# A nanobody against a Streptomyces GlxA family regulator

The binder covers a largely helical surface, a mix of hydrophobic and polar side chains, on a GlxA family transcriptional regulator from Streptomyces. The target sequence may represent just one domain. All structures and binding effects here are computed estimates that no experiment has tested.

Target: RDVARELVVFMARPGGQSQFSARLAPRTARHPVVRRVMDAVGADPAAPHSLESLAVAVGVSARHLSRLFRAETGTTTGQYVESVRLEAAQVLLESGDDPVDTVARASGFGSSETMRRVFQHALGIAPTAYRARFRTTTPHGLA

Starting nanobody: DVQLVESGGGLVQPGGSLRLSCAASESNFGFIVIAWYRQGPGEQRELVAVIFSTGRTNYADSVKGRFTISRDNAKNMVYLLMSNLRPEDTAVYYCNRLFGDPWGQGTQVTVSS

Co-folded model of the target and the binder:
Amino acid sequence: RDVARELVVFMARPGGQSQFSARLAPRTARHPVVRRVMDAVGADPAAPHSLESLAVAVGVSARHLSRLFRAETGTTTGQYVESVRLEAAQVLLESGDDPVDTVARASGFGSSETMRRVFQHALGIAPTAYRARFRTTTPHGLA
Amino acid sequence: DVQLVESGGGLVQPGGSLRLSCAASESNFGFIVIAWYRQGPGEQRELVAVIFSTGRTNYADSVKGRFTISRDNAKNMVYLLMSNLRPEDTAVYYCNRLFGDPWGQGTQVTVSS
């Protein structure tokens, strides 16, 4: 019965450093422009971070940012934004009891249906099941 | 569903090294959170290492400092570099999404005593 709890303990690790935290920034990129994009996305995952808006924010063309970001990270800014949003949603699911719709809006997915599809694709699990695996059971007798 | 195929297992002496590979058929691979699991003889499957879509990693205490998970998004590959191998690392190793349900055949790693 504790296979799911063993996975949660590995990821939650009481008494150790959590490397699972959604707030933890990715590896520092060597290119200053890419680092600025990653920092901006990490600071506010729910903001509309289009390729165009990020390019304006860091002072390059969208085409240049797209090529540079892929060269430095192996992924796109859009995929990176969704990855950061995924981690933000994981933190909210782990640390609170907000409804899934509220978590989806706060983390930047917009809707619980979108967040569910992303969770299923990226992690293999639905958001409600994810939360359940990070929780202790409700104390007996509590209604 | 994402299809993931493990390879790179084999027989190795204690103290040796081996690199396992995890190939994905999915083009959007860089978004997927990939984990390596292992199952030794008569044991339950255990989580060994995780690489998140942001590039962050996490390791089981039993392998920390000896194993390194990495990804190459251009090739749709995840790797597990295992160093300083011990007989207790003998297991079938599987890669999957962190909470994925259908499992592949895995790849056998045997560390001879």

Numbering runs sequentially along each chain, without an antibody scheme. Each round mutates the incumbent, the best design so far, and is compared with it.

## CDR3 and CDR2 by the target's N-terminal helices

What does Leu98Ile do in the binder's CDR3? It is disfavored by the calculation, and leucine stays. Isoleucine keeps leucine's contacts with target Met11 and Leu123 and adds Leu7, but the pose shifts and binder Arg97 loses touch with Leu123. Branching nearer the backbone may seat the loop less well.

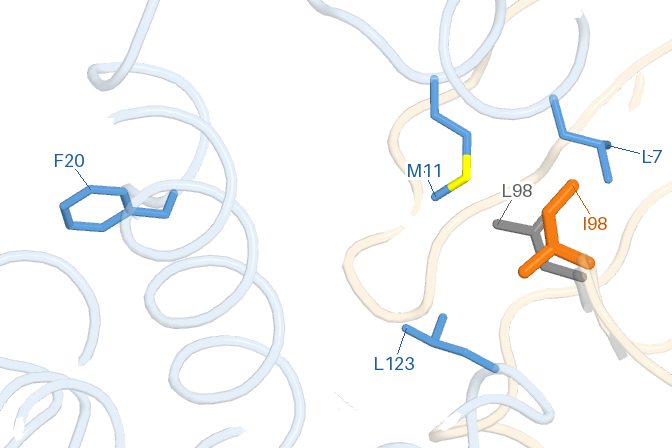
Leu98Ile with target Leu7, Met11, Phe20 and Leu123; close-ups show the old side chain in gray, the new in orange and target residues in blue. These views use one predicted model apiece and draw its polar contacts as dashes; the discussion ignores those that don't recur across predictions.

How does Phe52Met fare in CDR2? It comes out ahead in the prediction and becomes the incumbent. Both side chains rest against target Met11. As the pose shifts, binder Phe31 gains target Gln79 and binder Arg97 leaves Gly124. A flexible hydrophobic chain may settle here more easily than a rigid ring.

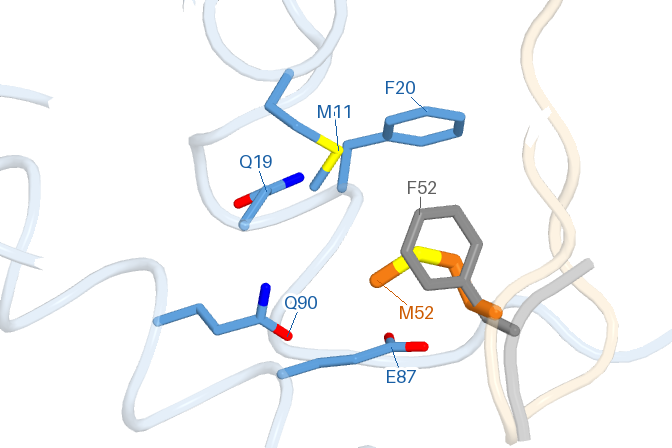
Phe52Met with target Met11, Phe20 and Glu87.

What happens with Arg97Gln and Leu98Gln together? The predicted effect is about neutral, so neither is kept. Gln97 retains arginine's hydrogen bond to the backbone of target His121 and its contact with Leu123, but loses the bond to Gln120. Gln98 trades hydrophobic contacts with Leu7, Met11 and Leu123 for a hydrogen bond to Gln17. The shifted binder also picks up target Phe20 and Ala22, so gains may offset losses.

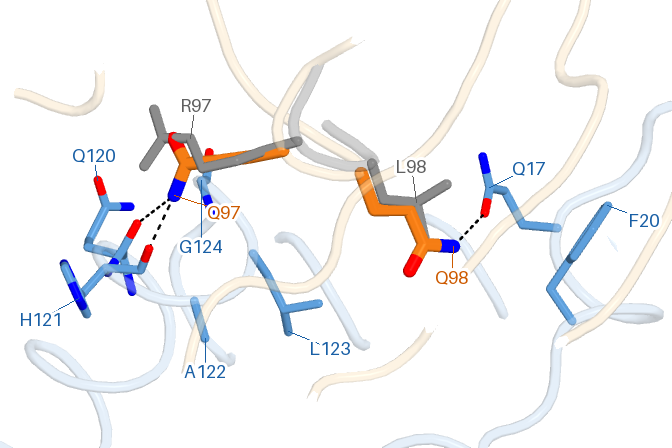
Arg97Gln and Leu98Gln with target Gln17, Gln120, His121 and Leu123.

## CDR1 and CDR3 around target His121

Does Asn28Asp in CDR1 matter? The calculation sees little difference, and asparagine stays. Asparagine only grazes target His121, and aspartate lightly brushes His121 and Gln79, which may explain why the charge counts for little. A salt bridge appears between binder Arg56 and target Glu87 without improving the overall result.

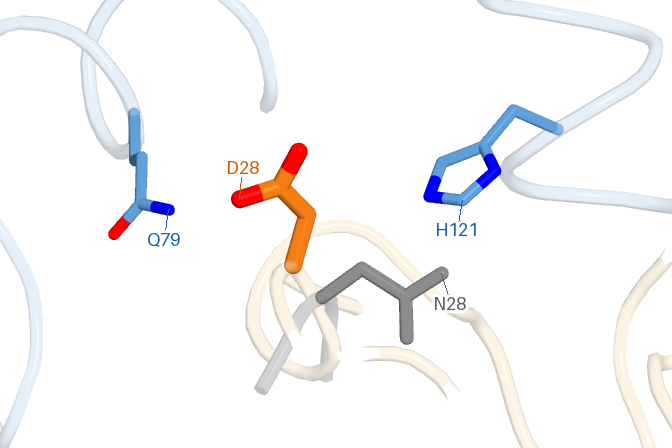
Asn28Asp with target Gln79 and His121.

What comes of pairing Ile32Met with Arg97Phe? The pair falls far behind in the prediction and is dropped. In the incumbent, Ile32 leans on target His121 while Arg97 hydrogen-bonds to the backbone of Gln120 and His121. The variant cannot be placed reliably, and this round alone cannot separate the mutations.

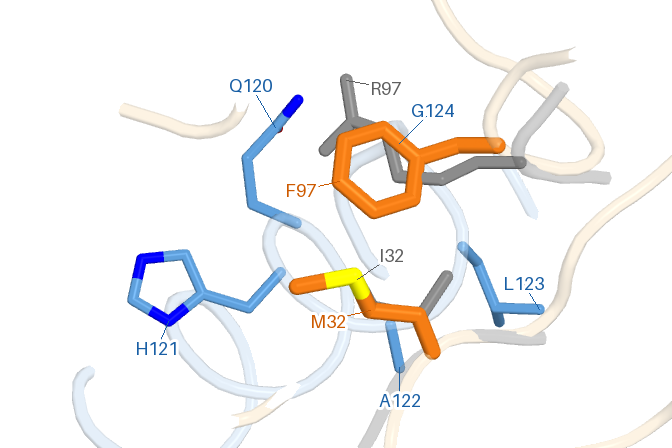
Ile32Met and Arg97Phe with target Gln120, His121 and Leu123.

How does the binder respond to Val33Met? The predicted effect is strongly negative, so valine remains. This CDR1 valine touches target Leu123 and makes a backbone-to-backbone hydrogen bond with Ala122. Methionine gives no dependable binding geometry. Its extra length may crowd a spot where the two backbones must approach closely.

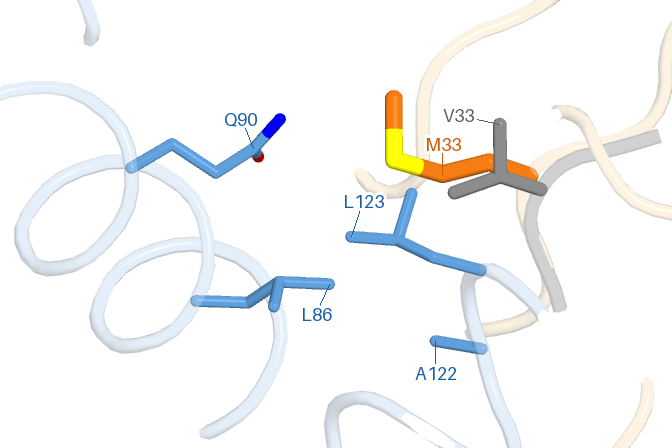
Val33Met with target Ala122 and Leu123.

What about Arg97Ser? The calculation heavily disfavors it, and the incumbent stands. The variant's placement is uncertain, but serine is probably too short to reach the backbone of target Gln120 and His121, or to lie along Leu123 as arginine does.

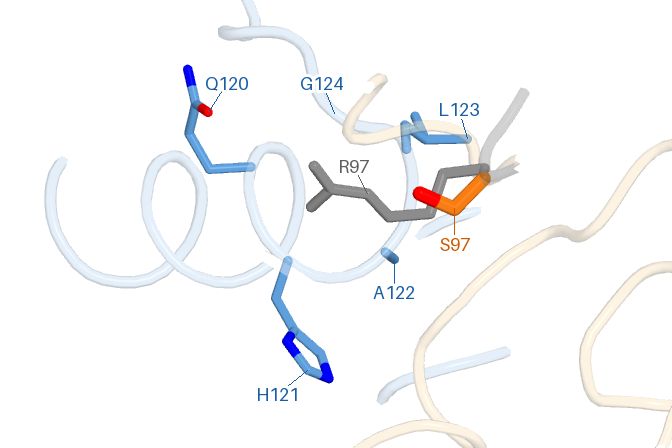
Arg97Ser, laid onto the incumbent's pose, with target Gln120, His121 and Leu123.

And Arg97Gly? It too comes out far behind in the prediction, with no trustworthy pose, and is discarded. Glycine offers no side chain to replace arginine's hydrogen bonds, and it may also loosen CDR3.

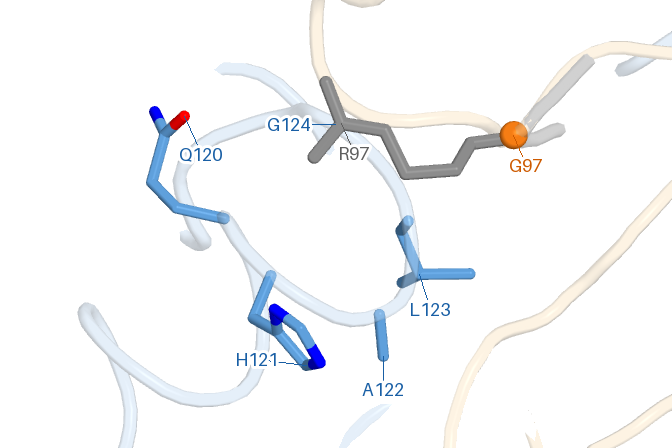
Arg97Gly, laid onto the incumbent's pose, with target Gln120, His121 and Leu123.

What does Arg97Phe do alone? Its predicted effect is sharply negative, again without a reliable pose, and arginine stays. This mutation is therefore enough to account for the earlier pair's result. Phenylalanine has bulk but cannot donate side-chain hydrogen bonds. Since glutamine was tolerated alongside Leu98Gln, the position seems to need a long polar donor more than a charge.

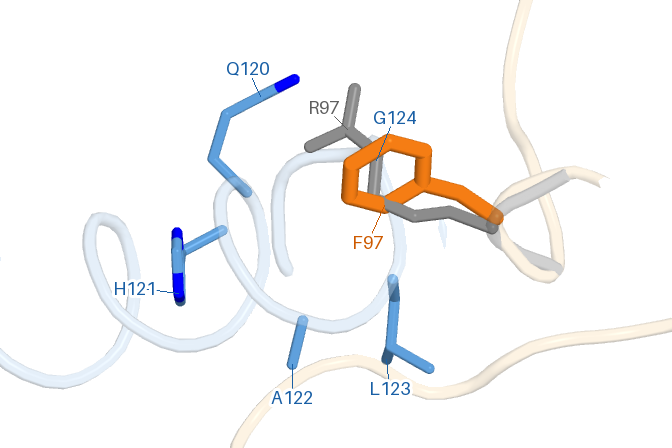
Arg97Phe with target Gln120, His121 and Leu123.

Where does Phe31Ile lead in CDR1? It is favored by the calculation and carried forward. Phenylalanine touches target Gln79, Glu82 and His121. Isoleucine keeps Glu82 and meets Ser83, Leu86, Val118 and Ala122, suggesting that a compact aliphatic chain fits better between these helices. The shifted pose also lets binder Asn28 hydrogen-bond to Gln79 and binder Arg56 form a salt bridge with Glu87.

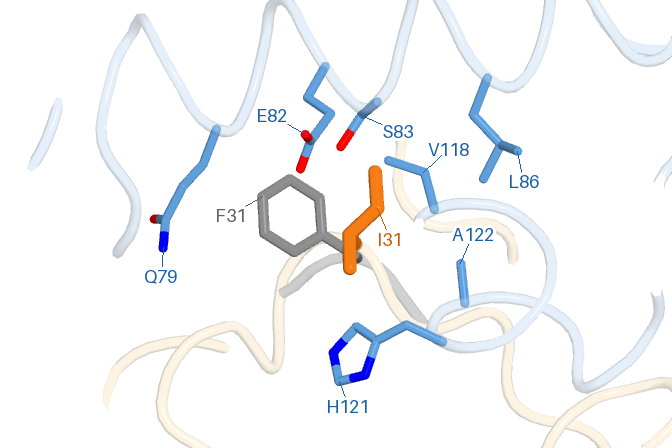
Phe31Ile with target Glu82, Ser83, Leu86, Val118 and Ala122.

How do Glu26Ile and Ile32Leu perform together? The predicted effect is positive, and both join the incumbent. These CDR1 positions touch target His121 before and after, so the contacts do not explain the gain. Neither mutation can be credited separately.

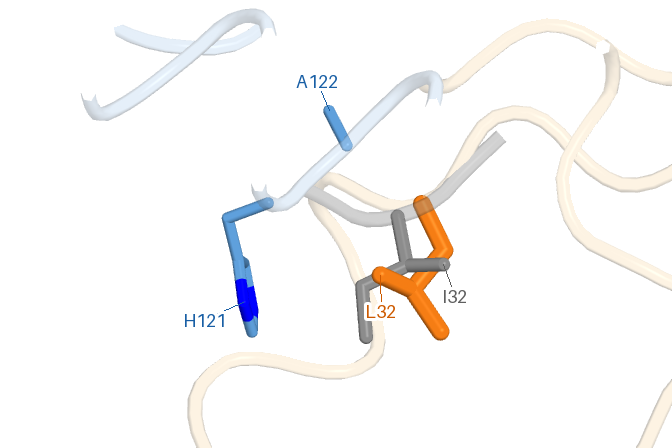
Ile32Leu with target His121 and Ala122.

## CDR2 beside target Ser83 and Glu87

What is the effect of Ser53Asp? It lands far behind in the prediction and is not kept. Serine rests against target Ser83. Aspartate hydrogen-bonds to that residue but brings a negative charge close to Glu87, and repulsion plausibly outweighs the bond. Neighboring binder Thr54 loses Ser83 and Val84, though it gains Leu24.

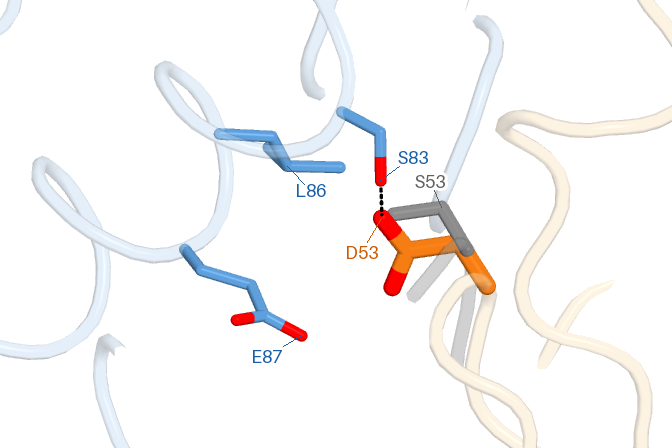
Ser53Asp with target Ser83, Leu86 and Glu87.

What about Ser53Gly at the same position? The calculation favors it, making it the new incumbent. Glycine hardly meets target Ser83, but binder Met52 now reaches Phe20 and Leu24, and binder Arg56 hydrogen-bonds to the backbone of Ala25. Removing the side chain may let CDR2 settle more comfortably, even though binder Ile26 loses His121 and Ile31 loses Ser83 and Leu86.

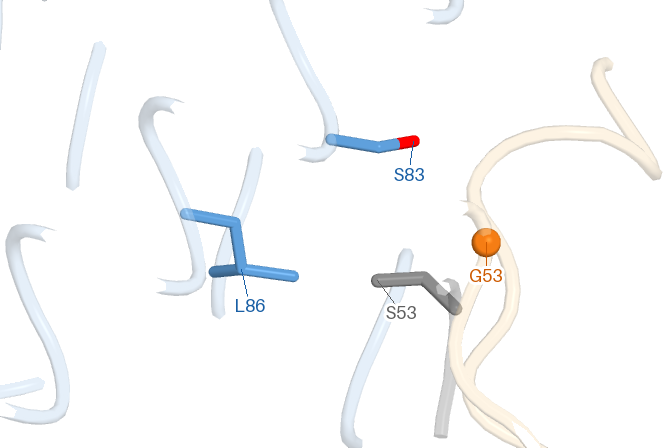
Ser53Gly with target Ser83 and Leu86.

## CDR1 by target Glu82 and His121

How does Ile31Val compare? It comes out about level in the prediction, and isoleucine stays. Isoleucine now touches target Glu82 and Ala122, whereas valine touches Glu82 and Gln79. Either compact, branched side chain appears to suit the site.

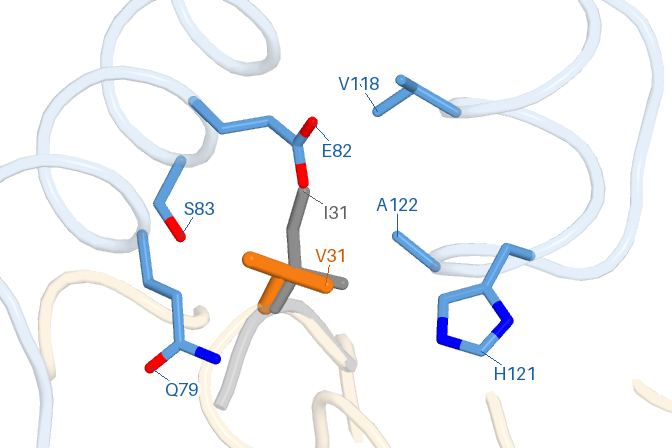
Ile31Val with target Gln79, Glu82 and Ala122.

Does Ser27His change anything? The predicted effect is negligible, so serine is retained. Both residues hydrogen-bond to target His121 through their own backbone, which needs no particular side chain. Histidine adds contact with His121, perhaps offset by binder Leu98 losing target Leu7.

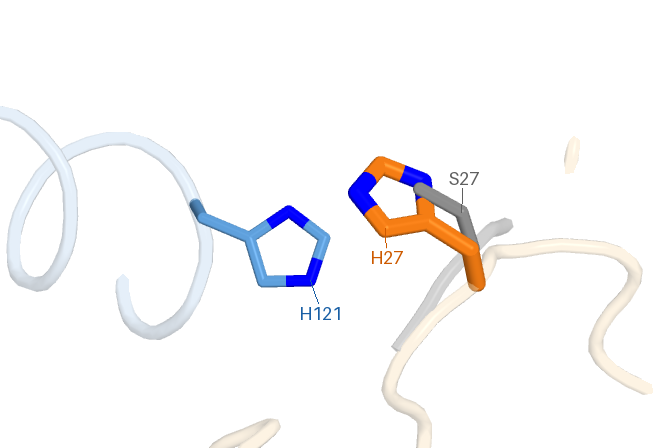
Ser27His with target His121.

## The whole interface

The best design carries Glu26Ile, Phe31Ile, Ile32Leu, Phe52Met and Ser53Gly. It comes out far ahead of the start in the prediction, with a confidently modeled interface.

Its sequence: DVQLVESGGGLVQPGGSLRLSCAASISNFGILVIAWYRQGPGEQRELVAVIMGTGRTNYADSVKGRFTISRDNAKNMVYLLMSNLRPEDTAVYYCNRLFGDPWGQGTQVTVSS

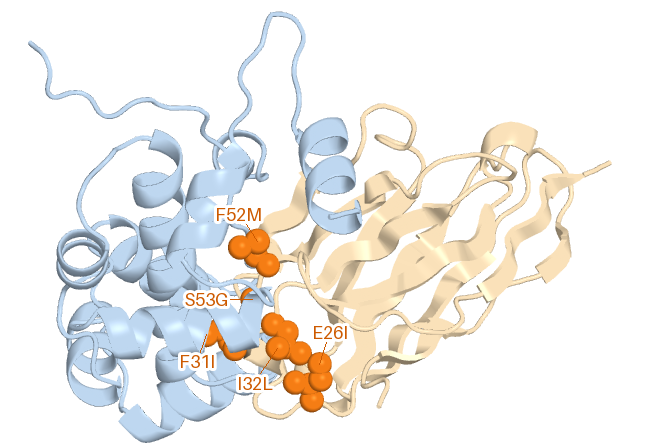
The final complex, with the target in pale blue, the binder in pale orange and side chains that differ from the start as orange spheres.

The predictions favor a binder anchored on the target stretch from Gln120 to Leu123. Binder position 97 needs a long hydrogen-bond donor such as arginine, while Val33 and Phe99 pair their backbones with target Ala122 and Leu123. Binder Leu98 and Phe99 cover hydrophobic surface around target Leu7 and Leu123, although Phe99 was never varied.

In CDR1, the calculations prefer a compact, branched side chain at 31 and accept leucine at 32, while 27 and 28 tolerate the alternatives tried. In CDR2, they favor flexible methionine at 52 and glycine at 53, with the unvaried Thr54 and Arg56 serving as polar partners for target Glu87. They argue against tiny or aromatic residues at 97, methionine at 33, isoleucine at 98 and a negative charge at 53.